Interviewer: A tryptophan in a target loop stands out at this site on Pseudomonas alginate O-acetyltransferase, or possibly one domain of it. The binder is an antibody Fv.

The target sequence: MAKAPYTRCKLYVDGVDGIAVGDFITTAAGSAYLVQTLRVNRNRPERKHMDCLRWPIAEVPPDARCYEMTWYKR

The starting design: VH: EVHLVESGGGLVQPGRSLRLSCAASGFTFSDHHMHWVRQAPGKGLEWVSDIRNDGSTTGYADSVKGRFTVSRDNAKNSLYLQMNSLRGEDTAIYYCAKQGGATEGETTLGLGVWGQGTTVTVSS VL: DIQMTQSPILLSASVGDRVTITCRASQSIIVLLNWYQQRTNGSPRLLIYAADKLASGVPSRFSGSGSGTDFTLTINSLQPDDEADYYCQQSYPYPPWTFGAGTRLEIK

The predicted pose of the binder on its target:
């Protein structure tokens, strides 16, 4: 049961050091997300606030920079 | 406060090389992807090249691929474009552009800050 | 490569008018489209990113809409300072990030 592709969502994620706009987040469950915006609070730089597009995992470019997330915020 | 200043433009003969520089200030340079965009006289904008914030990935327009090399030095807050085998069709104003907004800490897919440009003229 | 087609090439309008400029992509770019303004002798300025999000410091009379292949920039209540060239740019996550050919907006 997958969410509709190319829909907007917000992610609040720890531990994805080096992630930048245009990168992908992937999960073990087979979800993927294109990062559209990225904000960090300098007091909590490990916490990333991202506007994303849900992306079909099969459509992630093979040379794309991907970050696998094993836990996530709603 | 956010500033991008291009330099290194000039008049050169076809087949020669030129190196453009872009000095950045007022933001954390190493957090942002950077782009080169050019504009031929009387024409529209043409994307030329980009480089990832950490320098690990580069992209080029087909018209310049194999002739131009983008690089960055994050310690010097500088972006570069090495232009080899220049042709008449490379004649343009070259803009340095920052991906993301003008506000510190805000990052987007748009090119939110632009320099004033540096002019390259390739003429025999 | 994704080709971007803008129309009209030239638009003439009066202060206070509502104007629209369109941009069409040769394949779906979802909502990954930016709009820029360039005044005479000026550098480009980001107006809209992600199809409909207003860039910081841009007046709310500018708005963007569309998804897939067809996109629109709207300027409500045209001001004299809006005389400029306008460009769309696709930002689909694979280079090149191509621009449209531009629309010149003239104020009568």
């Amino acid at each position: 049961m997958a969410k509709a592709p190319y829909t907007r969502c917000k992610l609040y994620v720890d531990g994805v050091d080096g992630i930048a706009v245009g990168d992908f987040i992937t999960t073990a469950a087979g979800s993927a997300y294109l990062v559209q915006t990225l904000r960090v609070n300098r007091n909590r730089p490990e916490r990333k606030h991202m506007d994303c597009l849900r992306w079909p995992i099969a459509e992630v470019p093979p040379d794309a920079r991907c970050y696998e997330m094993t836990w996530y915020k709603r | 406060e956010v500033h991008l200043v291009e330099s290194g433009g000039g008049l050169v003969q076809p087949g020669r090389s030129l190196r453009l520089s872009c000095a950045a200030s007022g933001f954390t340079f190493s957090d942002h992807h950077m782009h080169w965009v050019r504009q031929a006289p009387g024409k529209g904008l043409e994307w030329v090249s980009d480089i990832r914030n950490d320098g690990s990935t580069t992209g080029y327009a087909d018209s310049v691929k194999g002739r131009f090399t983008v690089s960055r030095d994050n310690a010097k807050n500088s972006l570069y474009l090495q232009m080899n085998s220049l042709r008449g069709e490379d004649t343009a104003i070259y803009y340095c552009a920052k991906q993301g907004g003008a506000t510190e800490g805000e990052t987007t897919l748009g090119l939110g800050v632009w320099g004033q440009g540096t002019t390259v003229t390739v003429s025999s | 490569d994704i080709q971007m087609t803008q129309s009209p090439i030239l638009l003439s309008a009066s202060v206070g008018d509502r104007v629209t400029i369109t941009c069409r992509a040769s394949q779906s770019i979802i909502v990954l489209l930016n709009w820029y303004q360039q005044r005479t002798n000026g550098s480009p300025r980001l107006l809209i990113y992600a199809a409909d999000k207003l860039a910081s410091g841009v007046p709310s009379r500018f708005s963007g809409s569309g998804s897939g292949t067809d996109f629109t920039l709207t300027i409500n209540s045209l001001q004299p300072d809006d005389e400029a060239d306008y460009y769309c740019q696709q930002s689909y996550p694979y280079p090149p990030w191509t621009f449209g050919a531009g629309t010149r907006l003239e104020i009568k």

What surrounds that tryptophan?

Designer: That is W55, and VL I30, L32, Y92 and P93 gather around it. The structures and outcomes here all come from computation, not measurement. Numbering is sequential along each chain, and residues without a VH or VL label are the target's.

Interviewer: What does VH H33→N do in CDR-H1?

Designer: It is predicted to stabilize the complex greatly, giving us the current lead. Both side chains hydrogen-bond to the V21 backbone, but the smaller asparagine may let CDR-H3 settle closer. VH Q99 now rests against V21, VH T108 meets T37, and VH G105 forms a backbone hydrogen bond with V40.

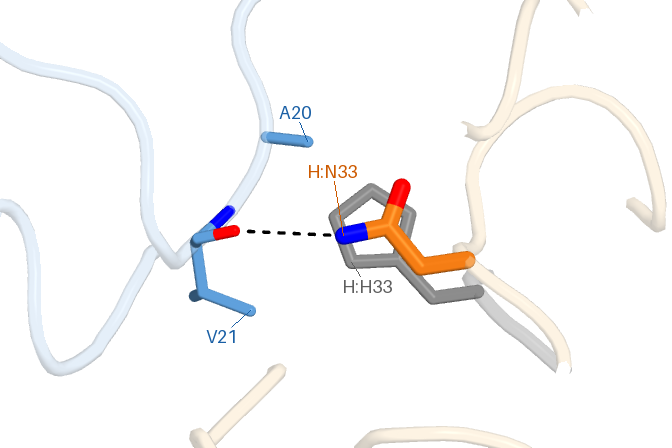
VH H33→N beside A20 and V21, with the old side chain gray, the new one orange and target residues blue. Only one of the repeated predictions is pictured each time, with dashes for its possible hydrogen bonds; a bond that most other predictions lack is treated as absent in the text.

Interviewer: And VH R52→G, in CDR-H2?

Designer: That is computed to be strongly unfavorable. The arginine forms a salt bridge with D23 and lies against R65 despite their shared charge. Glycine can do neither, and the mutant has no reliable docking position.

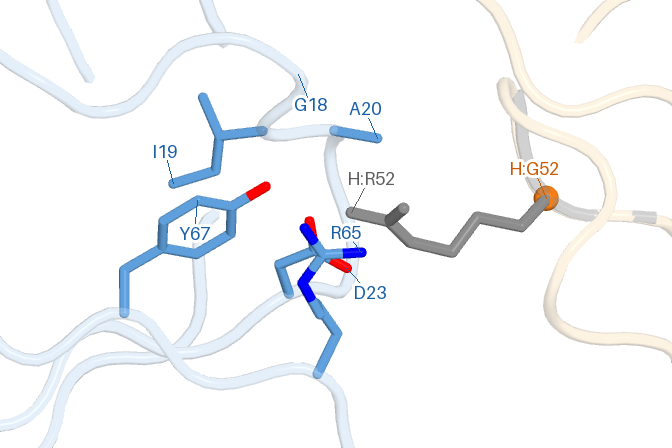
VH R52→G overlaid on the lead's pose, near D23, R65 and Y67.

Interviewer: How about VL P93→R, in CDR-L3?

Designer: It is predicted to destabilize the complex severely. Proline nestles against F24, L34 and W55, a hydrophobic patch that probably suits a long, charged side chain poorly. This mutant cannot be placed with confidence either.

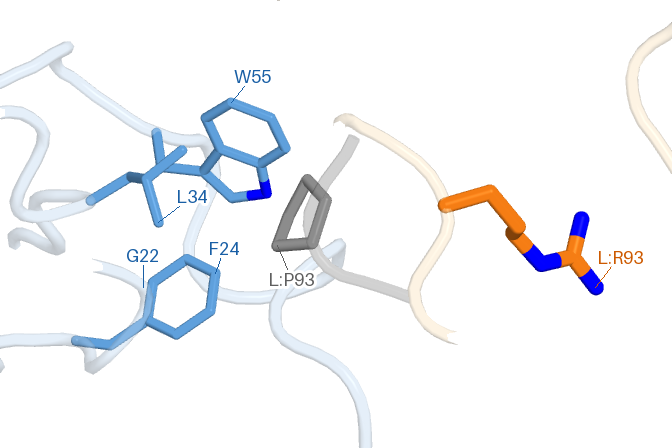
VL P93→R overlaid on the lead's pose, near F24, L34 and W55.

Interviewer: What of its neighbor, VL Y94→F?

Designer: The replacement is computed to be neutral, so tyrosine stays. Phenylalanine sits against P61, which tyrosine only grazes in the current lead. The hydroxyl seems to matter little.

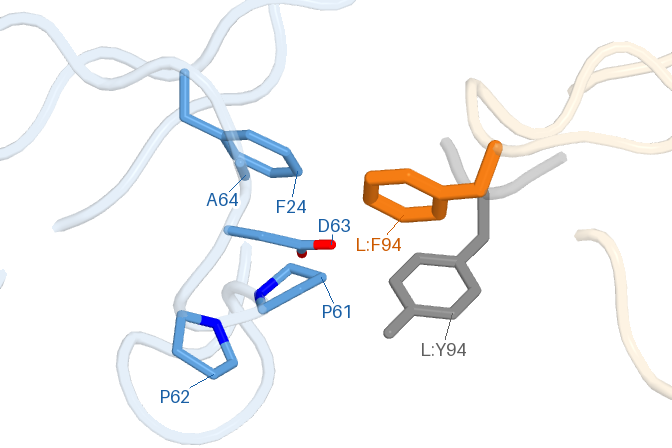
VL Y94→F beside F24 and P61.

Interviewer: How does VH L109→K fare in CDR-H3?

Designer: It is computed to be very unfavorable. Leucine covers V21 and Q36 and shares a backbone hydrogen bond with Q36, whereas lysine merely brushes Q36. VH N33 and Q99 also lose hold of V21, and VL L32 of Q36. The leucine appears to be a nonpolar anchor for its neighbors.

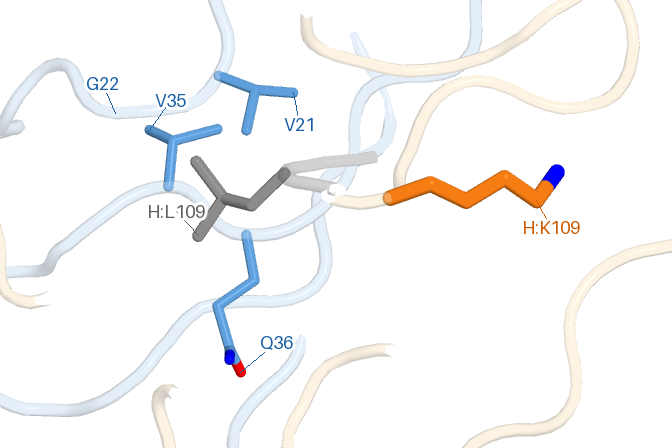
VH L109→K beside V21 and Q36.

Interviewer: Back in CDR-H2, what about VH R52→I?

Designer: A large destabilization is predicted, with no dependable pose. Isoleucine offers bulk but cannot pair with D23. Together with the glycine result, that suggests arginine's reach and charge matter.

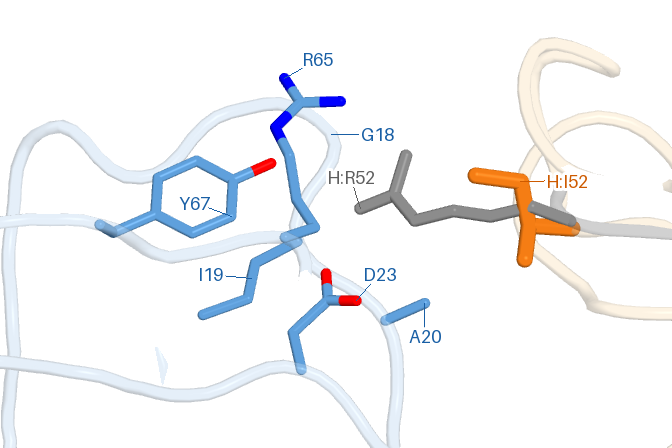
VH R52→I overlaid on the lead's pose, near D23, R65 and Y67.

Interviewer: And VL V31→N, in CDR-L1?

Designer: This is predicted to stabilize the complex and becomes the current lead. Asparagine keeps valine's contact with L53 and adds a hydrogen bond to Q36, a plausible source of the gain. Elsewhere, VH R52 bonds to Y67 and VL I30 reaches L53, though VH T108 eases off T37.

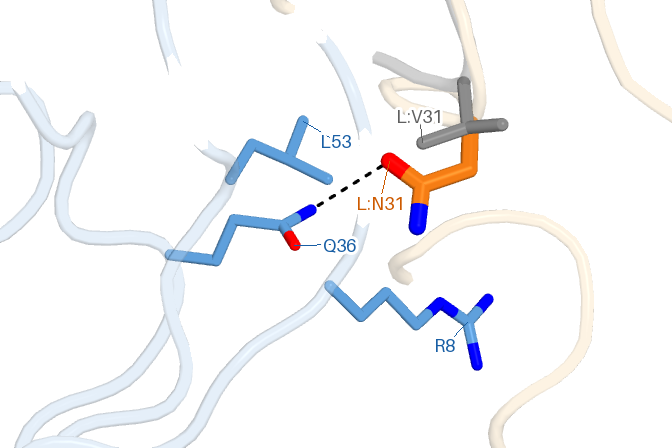
VL V31→N among R8, Q36 and L53.

Interviewer: What follows from VH T108→M, in CDR-H3?

Designer: It is computed to be highly unfavorable. Both residues only skim V21, Q36 and T37, so direct contacts don't explain it. The loop may shift: VH T107 gains a hydrogen bond to the L38 backbone but leaves V21. VH R52 also loses Y67.

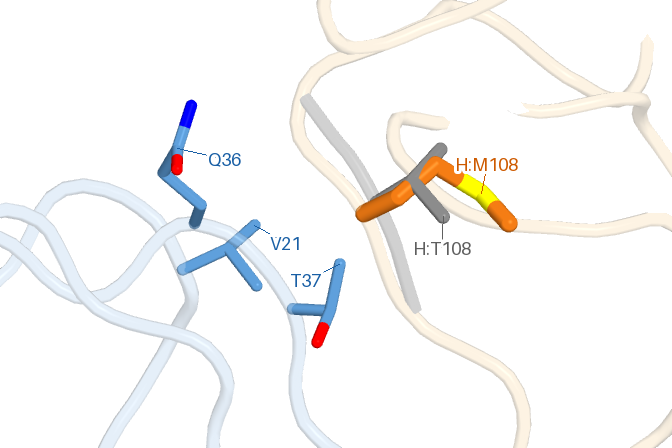
VH T108→M beside V21, Q36 and T37.

Interviewer: Suppose VH N53→H in CDR-H2 comes with VL I30→P in CDR-L1?

Designer: The pair is computed to be favorable, and both enter the current lead. Histidine keeps the hydrogen bond to the G18 backbone and also lays its ring against G18. Proline retains Y6 and W55, gives up L53, and may stiffen its loop. VH N33 loses its bond to V21. Neither replacement can take the credit alone.

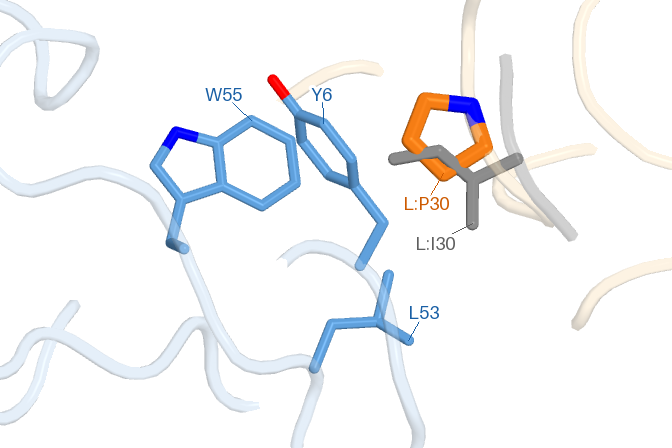
VL I30→P beside Y6, L53 and W55.

Interviewer: What about VH N33→I together with VL N31→W?

Designer: They are predicted to destabilize the complex substantially. Isoleucine, like the asparagine, hardly reaches A20 and V21. Tryptophan keeps L53, leans on R8 and trades the Q36 hydrogen bond for one to the Y6 backbone. VL Y49 gains T37, but VH R52 loses Y67 and VH H53 no longer lies against G18. The blame cannot be divided.

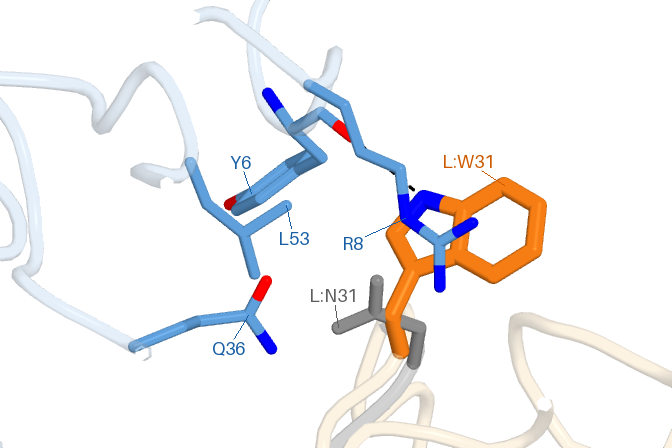
VL N31→W among Y6, R8, Q36 and L53.

Interviewer: And VH T107→L, in CDR-H3, with VL N31→Q?

Designer: That mutant is computed to be unfavorable. Leucine preserves the backbone hydrogen bond with L38, but its side chain rests on L38 instead of V21. The longer glutamine bonds to the Y6 backbone, abandoning Q36 and L53. Either shift could be responsible.

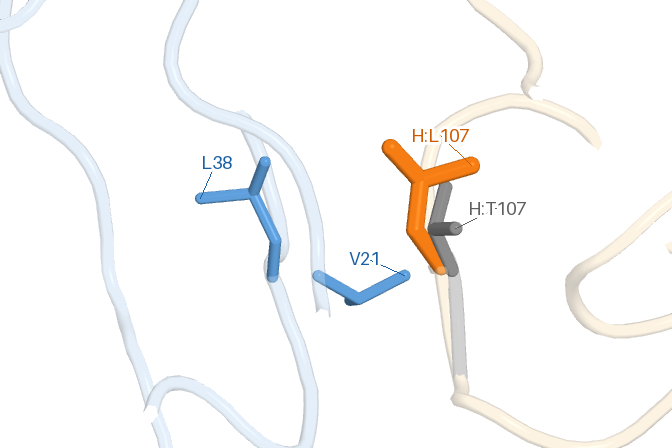
VH T107→L beside V21 and L38.

Interviewer: What happens with VH T108→A?

Designer: It is predicted to destabilize the complex markedly. Alanine sits more snugly on Q36, yet VH G105 loses its bond with V40, and VH E106 loses its packing and salt bridge with R39. Since larger and smaller residues both fare badly, I infer that threonine's branched, polar side chain helps shape the loop.

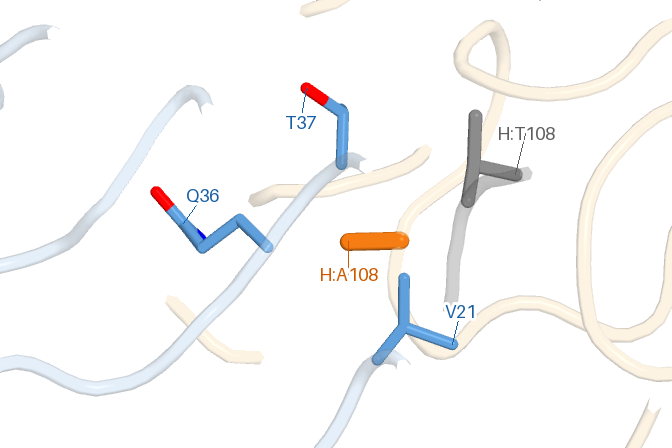
VH T108→A beside V21, Q36 and T37.

Interviewer: And in the framework, VL Y49→S?

Designer: Predicted stability is essentially unchanged, and the current lead stands. Tyrosine only grazes T37 and serine makes no lasting contact, so there is probably little to lose.

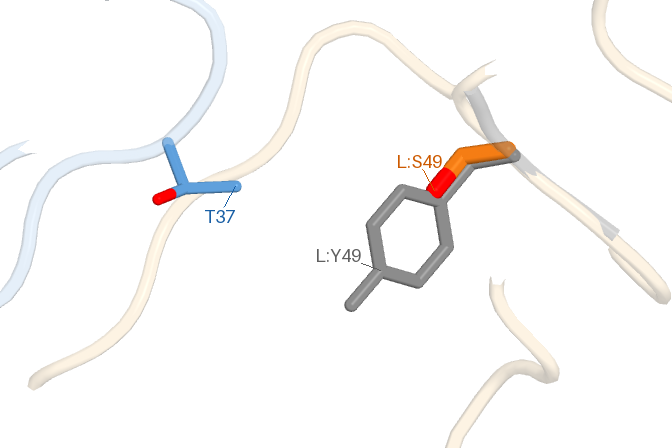
VL Y49→S near T37.

Interviewer: How does VL P93→L compare?

Designer: It is computed to be strongly unfavorable. Leucine keeps F24 and W55 but exchanges L34 for P61, while VH L109 stops packing against Q36 and VL L32 against L53. Given the arginine result too, proline's compact, rigid ring seems to matter beyond being nonpolar.

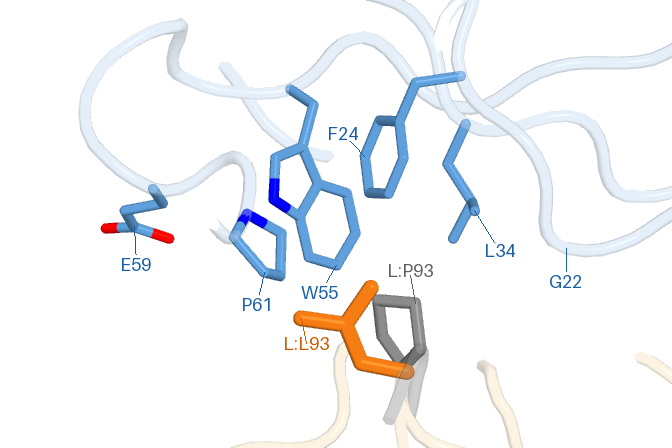
VL P93→L among F24, L34, W55 and P61.

Interviewer: What about VL P30→G?

Designer: The complex is predicted to be greatly destabilized. Proline presses against Y6 and W55, while glycine just brushes Y6. Isoleucine also covers both rings, so nonpolar bulk is probably what is missing.

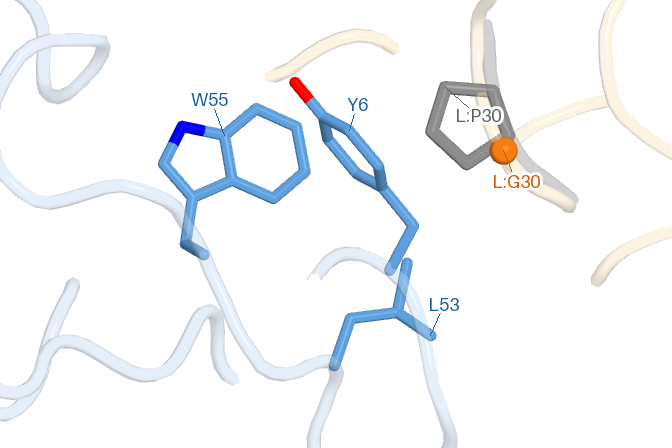
VL P30→G beside Y6, L53 and W55.

Interviewer: And VH E106→Y, in CDR-H3, with VL N31→V?

Designer: Together they are computed to be about neutral, so neither is kept. Tyrosine gives up the R39 salt bridge but lies along R39 and T37. Valine loses the Q36 hydrogen bond while touching R8 and L53. Asparagine outranks valine in the earlier comparison, so tyrosine may be compensating, but no mutant isolates it.

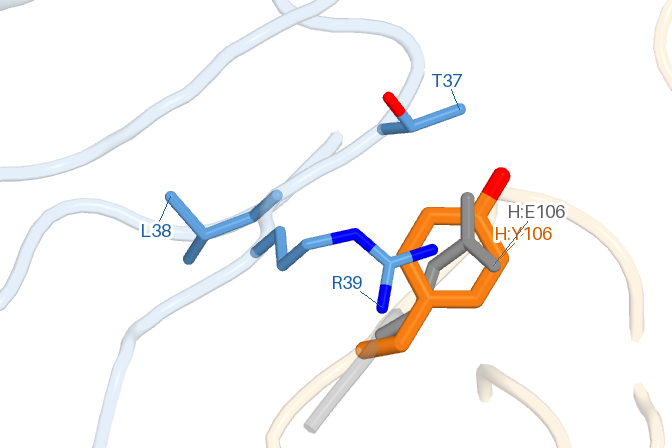
VH E106→Y beside T37, L38 and R39.

Interviewer: Which design comes out best overall?

Designer: The one carrying VH H33→N and N53→H with VL I30→P and V31→N. It is predicted to stabilize the complex greatly relative to the start, and its modelled interface is confident.

Its sequence: VH: EVHLVESGGGLVQPGRSLRLSCAASGFTFSDHNMHWVRQAPGKGLEWVSDIRHDGSTTGYADSVKGRFTVSRDNAKNSLYLQMNSLRGEDTAIYYCAKQGGATEGETTLGLGVWGQGTTVTVSS VL: DIQMTQSPILLSASVGDRVTITCRASQSIPNLLNWYQQRTNGSPRLLIYAADKLASGVPSRFSGSGSGTDFTLTINSLQPDDEADYYCQQSYPYPPWTFGAGTRLEIK

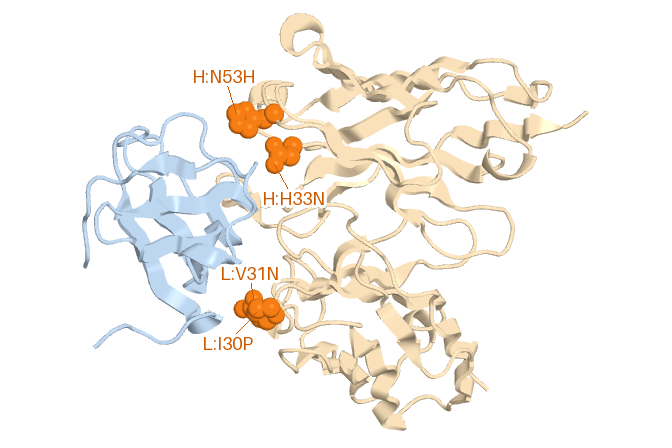
The whole final complex, with the target pale blue, the binder pale orange and side chains that differ from the start as orange spheres.

Interviewer: So what does this target want from a binder?

Designer: The predictions favor compact nonpolar residues around W55, particularly proline at VL 93 and a side chain covering Y6 and W55 at VL 30. They favor arginine at VH 52 facing D23, and leucine at VH 109 over V21 and Q36. Threonine at VH 108 appears to support CDR-H3's backbone bonds to Q36, L38 and V40. Asparagine is preferred over histidine at VH 33, and over valine at VL 31, where it reaches Q36.

VL 49 and 94 tolerate the replacements tried, and the R39 salt bridge may be dispensable. The predictions argue against putting charge on the hydrophobic patches, stripping the side chains at VH 52 or VL 30, and resizing VH T108 or VL P93.